Q: How can a nanobody grip a largely helical surface where acidic side chains lie among aromatic rings? It has to cover the rings without stranding charges away from water. The target is a DNA mimic protein DMP19 C-terminal domain-containing protein.

Target sequence: MPADYRIRHLALTETHILLTLADGRELREPIRRHIRLEKSSPAEREQWQLVDDDHGVVWPGLLAPSPEGMLNVRDLLWDAHYEKAMAALQAAGWKLDSLPRREQELVALWRMEADINNGGFMQFLCNWGDPTCQLALFALGKIGATRTHAILAGMRGLIDRFEAAPEVIELNDIYGAMTEAEQARLQELDEAYFEYPDNLARLGLACYDAP

Starting nanobody: EVQLLESGGGEVQPGGSLRLSCAASGFTFSNYVLSWYRQAPGKQREWVSTIKLYGMTFYAESVKGRFTISRDNAKNTLYLQMSSLRAEDTAVYYCAAGKPGPGFRGLKSESAYDYWGQGTLVTVKP

In silico complex, binder last:
Amino acid sequence: MPADYRIRHLALTETHILLTLADGRELREPIRRHIRLEKSSPAEREQWQLVDDDHGVVWPGLLAPSPEGMLNVRDLLWDAHYEKAMAALQAAGWKLDSLPRREQELVALWRMEADINNGGFMQFLCNWGDPTCQLALFALGKIGATRTHAILAGMRGLIDRFEAAPEVIELNDIYGAMTEAEQARLQELDEAYFEYPDNLARLGLACYDAP
Amino acid sequence: EVQLLESGGGEVQPGGSLRLSCAASGFTFSNYVLSWYRQAPGKQREWVSTIKLYGMTFYAESVKGRFTISRDNAKNTLYLQMSSLRAEDTAVYYCAAGKPGPGFRGLKSESAYDYWGQGTLVTVKP
Repeated sequence: MPADYRIRHLALTETHILLTLADGRELREPIRRHIRLEKSSPAEREQWQLVDDDHGVVWPGLLAPSPEGMLNVRDLLWDAHYEKAMAALQAAGWKLDSLPRREQELVALWRMEADINNGGFMQFLCNWGDPTCQLALFALGKIGATRTHAILAGMRGLIDRFEAAPEVIELNDIYGAMTEAEQARLQELDEAYFEYPDNLARLGLACYDAP
Repeated sequence: EVQLLESGGGEVQPGGSLRLSCAASGFTFSNYVLSWYRQAPGKQREWVSTIKLYGMTFYAESVKGRFTISRDNAKNTLYLQMSSLRAEDTAVYYCAAGKPGPGFRGLKSESAYDYWGQGTLVTVKP
């Protein structure tokens, strides 16, 4: 049966949002993850609307006055793929290379998003090193995130010249050893990443949720 | 209790400058991504600028080069220095705070931010 992520049914308990999708999947989303719902009354929680061709839910009276404050099933499903991959990593004693390749790719994308969103490319590289960066580049190509792939490849290319003398420069020191032009270029690439030019959840879901 | 309190709004002539402040309490300020949004009369709220935990900054094209976002973690305060102000900058300005993570779907999205201030009005005279 092909995937069909449209919300067929929504129910609320005291602790969870329960979703049934048109393809029969069931999702349990904790209310506590959504502070505005957590602090609302049961009557206020019942004031939901389906949006985005039944892929999203909004609470117009509770969330920001913008429709962008929706709960989207595709985001929930993509986060579930991330969560499952990270749980597998933990169960494997944090040994990334012991996981099947699919899970290694998901972990690399998780690490990229977490660290670039927090502190940019240099944080990602310093925390996880080049092997994770290369896995993320591969995974971005695999899902067709071509604009994000080009950005990450450009960021990675800025450190090429430091590889020739690794005993001279530690990863944590690379930014300070960059020229002003290199630092400016890195800022431009971090700005391009910040624009979120590919919808990674949508592209990743289309690739990794396939049977 | 979490609070975000904007101040520094007012009336200004075209080409003038204002500095907005957002005083924060009730959370570990240094662990949050911080943003400014604005809403002009009759329009949807729009993203203006973001500053990440370690000081990396981002700007909407319409304000780039004229606005400067900054944060003072010791004072739990977010700032927006606005210069070369134009009539189209007239809006209520809001500060917002969100804790980043891998489930963070774009920092320009309002859904990225859990905490919002009540806003401060900036009016640029014709």

A: Substitutions can probe that balance, though every structure and binding outcome here comes from a model, not a measurement. Numbering runs sequentially along each chain, without an antibody scheme. Substituted residues are the binder's, and the partners they touch are the target's.

Q: Round one is Y54E, M56N and K108R. Tyr54 grazes Gln123, Met56 rests against Asp190, and Lys108 meets Phe194 and pairs with Glu195. How does this look for binding?

A: Poor; predicted binding deteriorates. No reliable pose emerges, so contacts cannot explain why. The starting design stays.

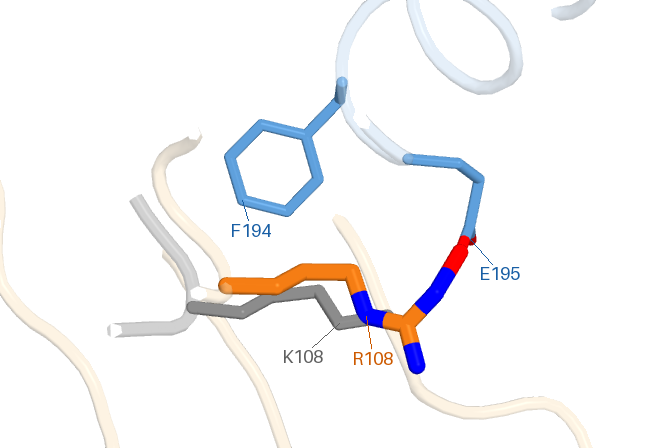
K108R near target Phe194 and Glu195, with the old side chain gray, the new one orange and target residues blue. The close-ups each come from a single predicted structure, whose polar contacts are dashed; the text follows the consensus of the predictions, so the two can differ.

Q: Round two is F58W, F104S and R105D. Phe58 lies against Glu191 and Phe194, Phe104 brushes Glu113 and Asn117, and Arg105 forms salt bridges with Asp75 and Asp79. Afterwards, how well does it bind?

A: Probably far less well, and its placement is uncertain. An aspartate facing two target aspartates plausibly turns attraction into repulsion.

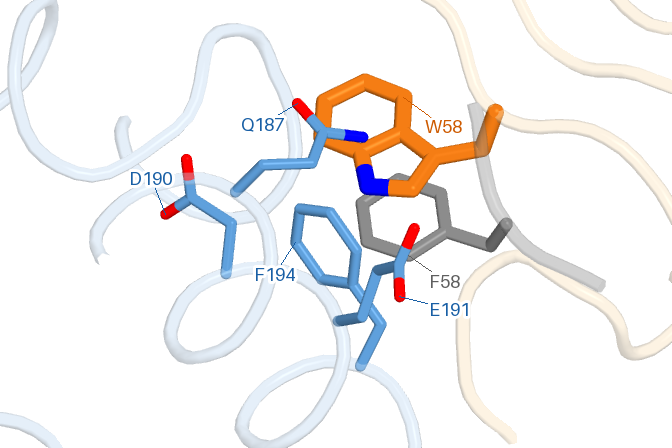
F58W beside target Gln187, Asp190, Glu191 and Phe194.

Q: Round three is G103F, L107P and K108R. Gly103 skims Asp79, Leu107 and Lys108 contact Phe194, and Lys108 pairs with Glu195. Do these impair binding?

A: No, predicted binding improves, making this the best design so far. Phe103 lies against Asp79, Tyr82 and Glu83, Pro107 covers Phe194 and Glu195, and Arg108 keeps only the salt bridge. Target Phe194 trades binder Trp47 for Lys52 and Phe104, while target Asn117 trades binder Lys52 for a hydrogen bond with Gly101's backbone. Added ring surface and a stiffer loop may both help.

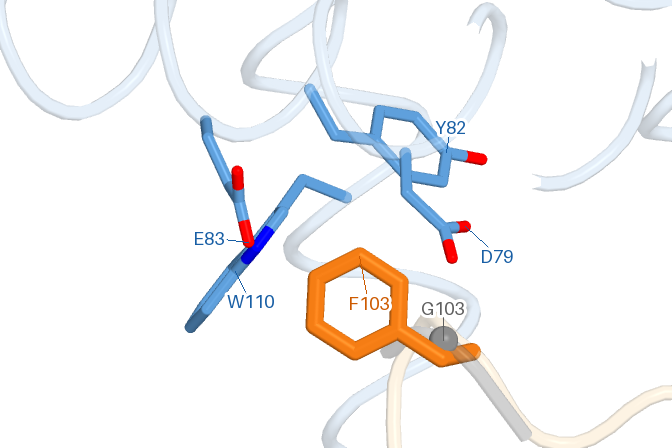
G103F beside target Asp79, Tyr82, Glu83 and Trp110.

Q: On that design, round four tries F58L, G101N and R105K. Phe58 meets Glu191 and Phe194, Gly101 bonds to Asn117, and Arg105 bridges Asp75 and Asp79. Do these do anything to binding?

A: Yes, they weaken it greatly in the prediction, leaving no dependable pose. Lysine keeps the charge but may not span two carboxylates as arginine can.

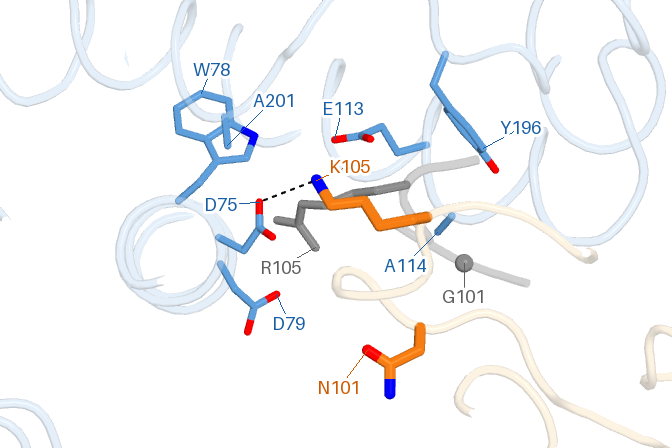
R105K and G101N near target Asp75, Asp79, Glu113 and Ala114.

Q: Round five is P102K, R105W and E110N. Pro102 nestles against Tyr82, Trp110 and Ala114, Arg105 holds the aspartates, and Glu110 grazes Ser66. Characterise the effect.

A: Unfavourable: modelled binding suffers badly, with no clear placement. Losing the salt bridges and putting charge against a nonpolar patch are both plausible causes.

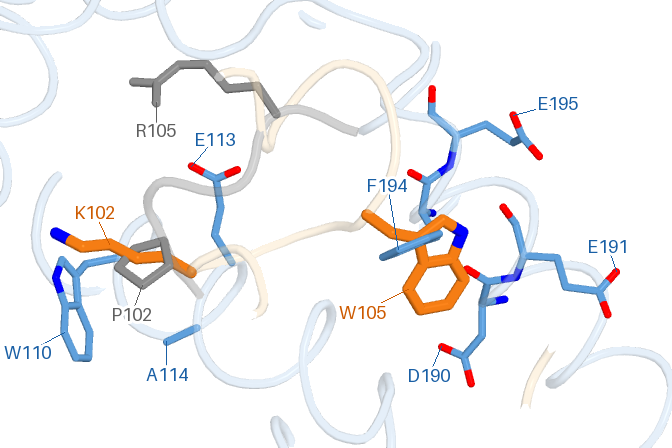
R105W and P102K, overlaid on the earlier pose, near target Trp110, Ala114 and Phe194.

Q: Round six is F58W, R105W and G106F. Phe58 contacts Glu191 and Phe194, Arg105 pairs with the aspartates, and Gly106 skims Phe194 and Tyr196. How does this look?

A: Very poor; computed binding falls sharply, and the pose is unresolved. Three bulkier residues may crowd the interface, and none replaces arginine's charge.

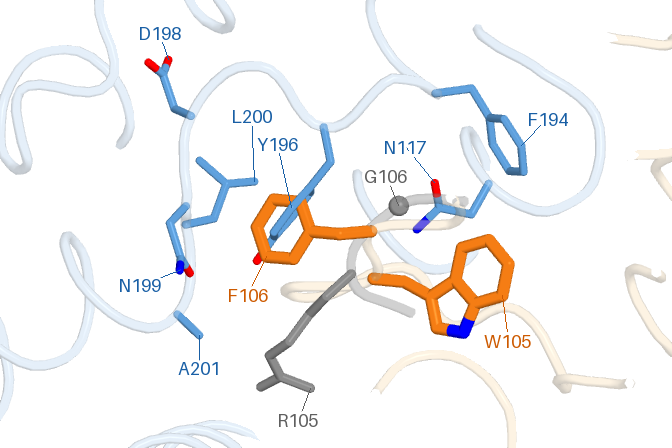
R105W and G106F, overlaid on the earlier pose, near target Asn117, Phe194 and Tyr196.

Q: Round seven is F103G, F104M and P107L. Phe103 covers Asp79, Tyr82 and Glu83, Phe104 meets Asn117 and Phe194, and Pro107 meets Phe194 and Glu195. How well does this version bind?

A: Probably less well. Gly103 and Met104 make only glancing contacts, while Leu107 retains Phe194. Binder Trp47 and Arg108 now reach Phe194 too, apparently without compensating for the missing rings.

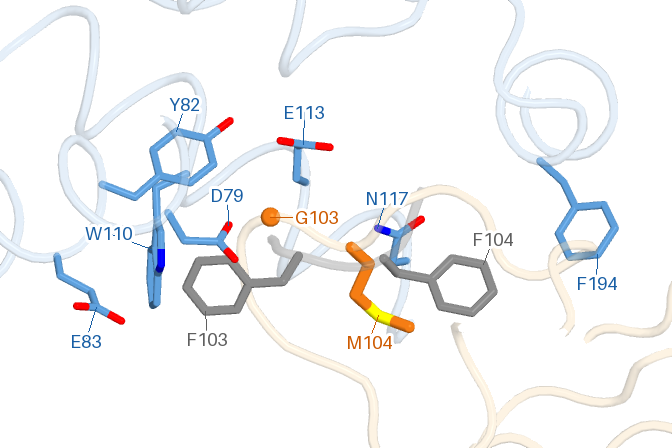
F103G and F104M near target Asp79, Tyr82, Asn117 and Phe194.

Q: Round eight combines F103G and F104M, replacing the same rings, with V33I, where valine touches Phe194. Is binding impaired?

A: Yes, severely, in the prediction. The pose shifts, Ile33 leaves Phe194, and all three new residues merely brush the target. The larger drop than in round seven could reflect isoleucine's bulk or the retained Pro107 fitting this loop differently.

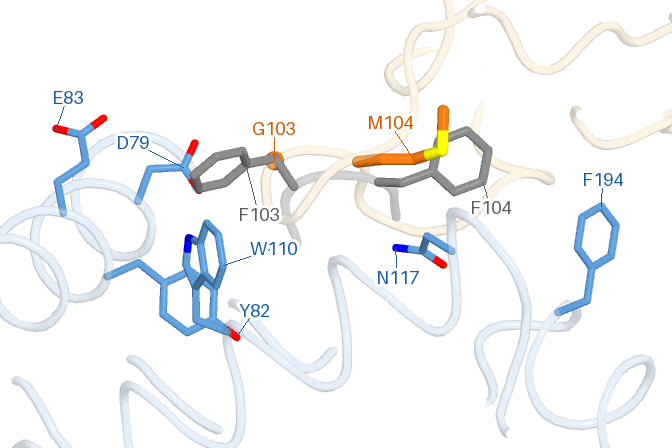
F104M and F103G near target Tyr82, Trp110, Asn117 and Phe194.

Q: Round nine is F58M, G101N and F104M. Both phenylalanines touch Phe194, and Gly101's backbone bonds to Asn117. Does binding change at all?

A: Yes, it is predicted to weaken greatly, with no trustworthy pose. Flexible methionines may be poor stand-ins for flat rings around target Phe194.

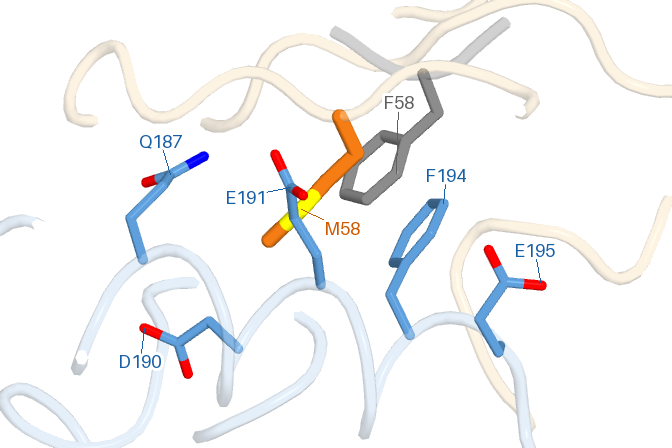
F58M beside target Glu191, Phe194 and Glu195.

Q: Round ten is Y54E, M56N and A112S. Tyr54 grazes Asn118, Met56 rests on Glu191, and Ala112 has no steady partner. Characterise the effect.

A: Favourable: predicted binding improves over round three, giving a new best design so far. Asn56 hydrogen-bonds to Glu191, Glu54 still grazes Asn118, and Ser112 remains unengaged. Binder Arg45 and Glu110 gain hydrogen bonds to target Ala64's backbone and Ser66 respectively, though binder Phe103 loses Glu83. An amide plausibly suits a carboxylate better than methionine does. Yet Y54E and M56N also appear in round one's setback, so context seems to matter.

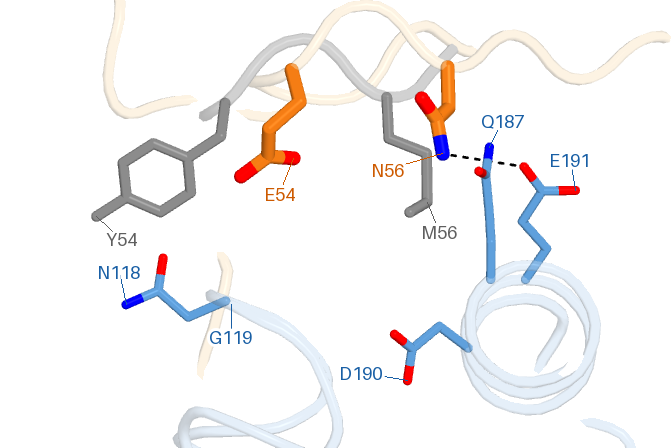
M56N and Y54E near target Asn118, Asp190 and Glu191.

Q: From there, round eleven tries K52V, P102F and F103H. Lys52 touches Phe194, Pro102 meets Trp110 and Ala114, and Phe103 covers Asp79 and Tyr82. How does this look?

A: Very poor; expected binding drops steeply, without a settled pose. Phenylalanine may overfill proline's niche, while the other replacements offer less nonpolar surface.

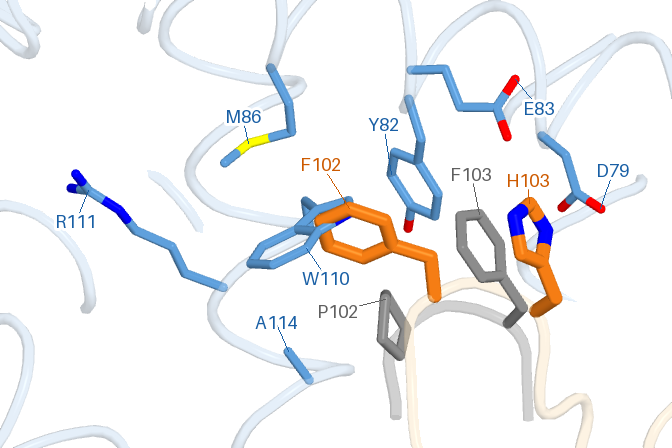
P102F and F103H, overlaid on the earlier pose, near target Tyr82, Trp110 and Ala114.

Q: Round twelve is N56Y, F104M and G106R. Asn56 bonds to Glu191, Phe104 meets Asn117 and Phe194, and Gly106 skims Phe194 and Tyr196. How well does it bind afterwards?

A: Probably far less well, with no credible placement. The asparagine's hydrogen bond may be lost, and arginine may not fit where glycine sits.

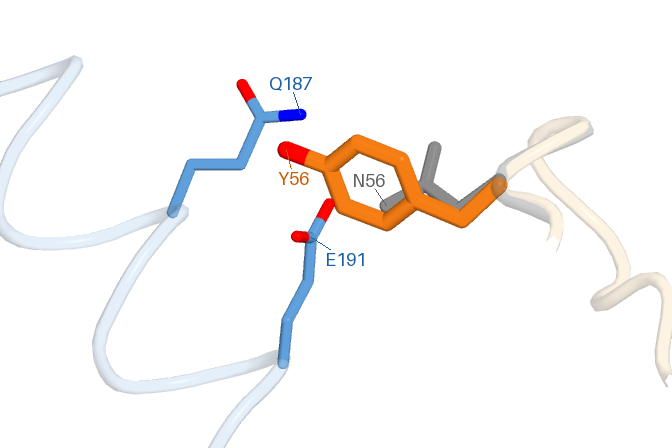
N56Y, overlaid on the earlier pose, beside target Gln187 and Glu191.

Q: Round thirteen is P102F, G106M and Y115T. Pro102 meets Trp110 and Ala114, Gly106 skims Phe194 and Tyr196, and Tyr115 leans on Ile35. Do these impair binding?

A: Yes, modelled binding is heavily impaired, and the pose is uncertain. Replacing both proline and glycine could distort the binder's long CDR3 loop.

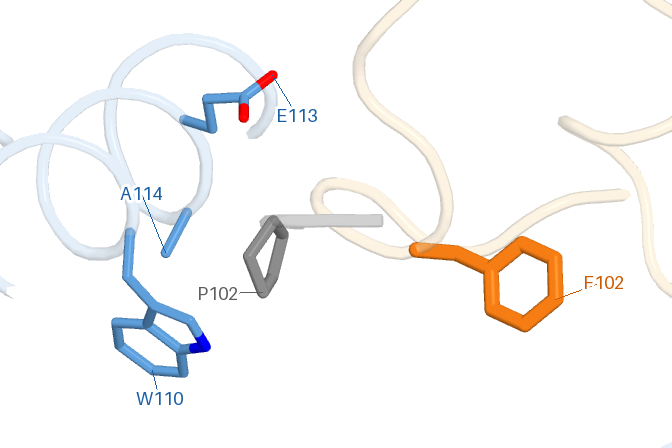
P102F, overlaid on the earlier pose, beside target Trp110, Glu113 and Ala114.

Q: Round fourteen is P100Q, P102Y and F104Y. Pro100 touches Asn117 and Asn118, Pro102 meets Trp110 and Ala114, and Phe104 meets Asn117 and Phe194. Do these affect binding?

A: Yes, predicted binding weakens greatly. The pose shifts: Tyr102 reaches Asp79 and Trp110, but Gln100 and Tyr104 hardly engage, and position 104 loses its backbone hydrogen bond to Asn117. The larger, more polar residues may unseat the loop.

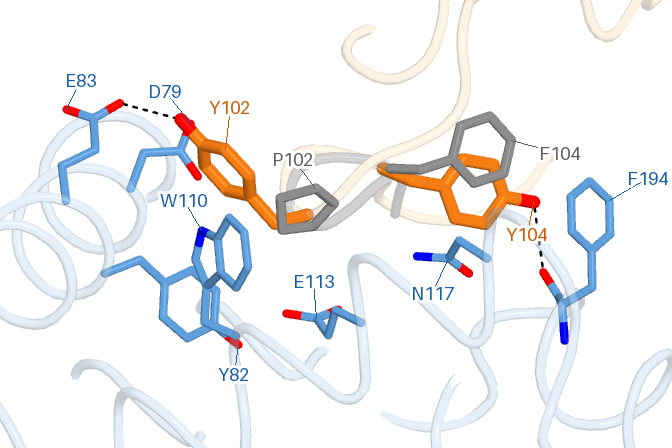
F104Y and P102Y near target Asp79, Trp110, Asn117 and Phe194.

Q: Round fifteen is N56Y, F58I and F104M. Asn56 bonds to Glu191, Phe58 spans Glu191, Phe194 and Glu195, and Phe104 meets Asn117 and Phe194. Characterise the effect.

A: Unfavourable: computed binding suffers greatly. Tyr56 bonds to Gln187's backbone and contacts Asp190 and Phe194, but Ile58 loses Glu195 and Met104 loses Phe194. Binder Arg45 gives up its hydrogen bond and sits near the like-charged target Arg36. Tyrosine's new contacts apparently cannot offset all this.

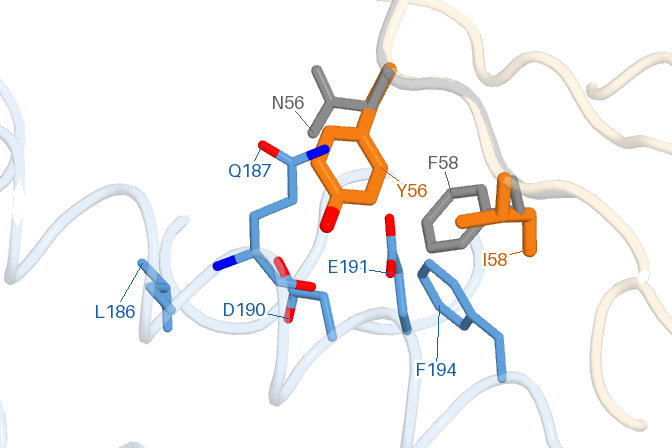
N56Y and F58I near target Gln187, Glu191 and Phe194, with the old binder overlaid on the new pose.

Q: Round sixteen is V33M, F58V and G101I. Val33 and Phe58 touch Phe194, and Gly101 bonds to Asn117. How does this look?

A: Very poor; predicted binding deteriorates sharply, with no reliable pose. Resizing side chains may spoil the fit around target Phe194, and isoleucine may strain the loop.

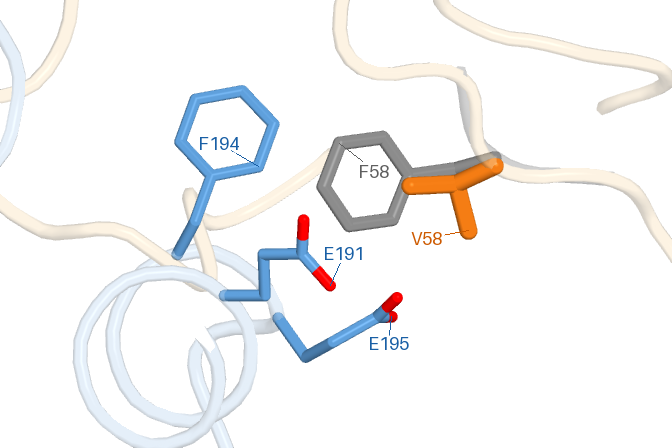
F58V, overlaid on the earlier pose, beside target Glu191, Phe194 and Glu195.

Q: Round seventeen is N56G, R105L and G106Q. Asn56 bonds to Glu191, Arg105 bridges Asp75 and Asp79, and Gly106 skims Phe194 and Tyr196. How well does this bind?

A: Probably far less well, and its placement is unresolved. Glycine and leucine lack polar side chains to engage those acids, a likely cost.

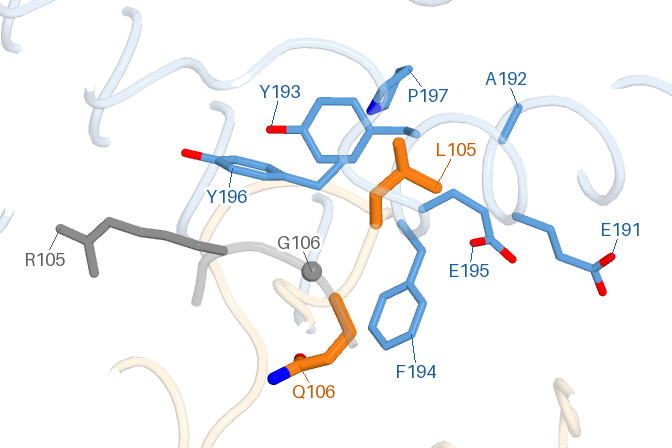
R105L and G106Q, overlaid on the earlier pose, near target Phe194, Glu195 and Tyr196.

Q: Which design is best overall?

A: Round ten's, carrying Y54E, M56N, G103F, L107P, K108R and A112S. It is predicted to bind far better than the start, with moderate confidence in its interface.

Final sequence: EVQLLESGGGEVQPGGSLRLSCAASGFTFSNYVLSWYRQAPGKQREWVSTIKLEGNTFYAESVKGRFTISRDNAKNTLYLQMSSLRAEDTAVYYCAAGKPGPFFRGPRSESSYDYWGQGTLVTVKP

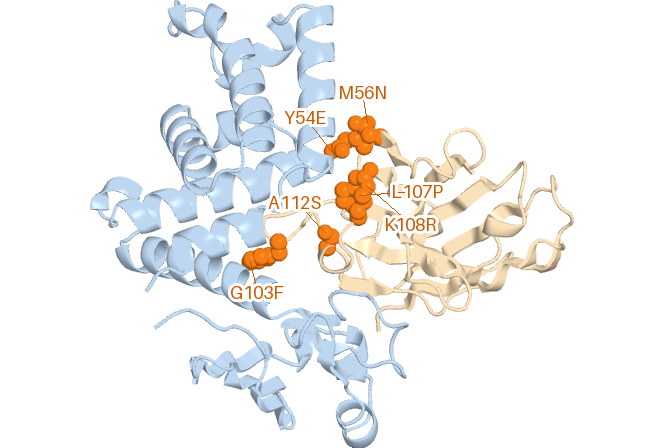
The final complex, with the target pale blue, the binder pale orange and side chains that differ from the start as orange spheres.

Q: What does this target want from a binder?

A: The predictions favour surrounding target Phe194 with nonpolar surface from binder Val33, Phe58, Phe104 and Pro107. They also favour compact Pro102 against target Trp110 and aromatic Phe103 against target Tyr82. The target's acids are best met by polar partners: binder Arg105 for Asp75 and Asp79, Arg108 for Glu195, and Asn56 for Glu191.

They disfavour replacing binder Arg105, enlarging Gly101, Pro102 or Gly106, and exchanging the phenylalanines at 58, 103 and 104, even for other rings. Because substitutions always come in threes, each preference is an inference from combinations.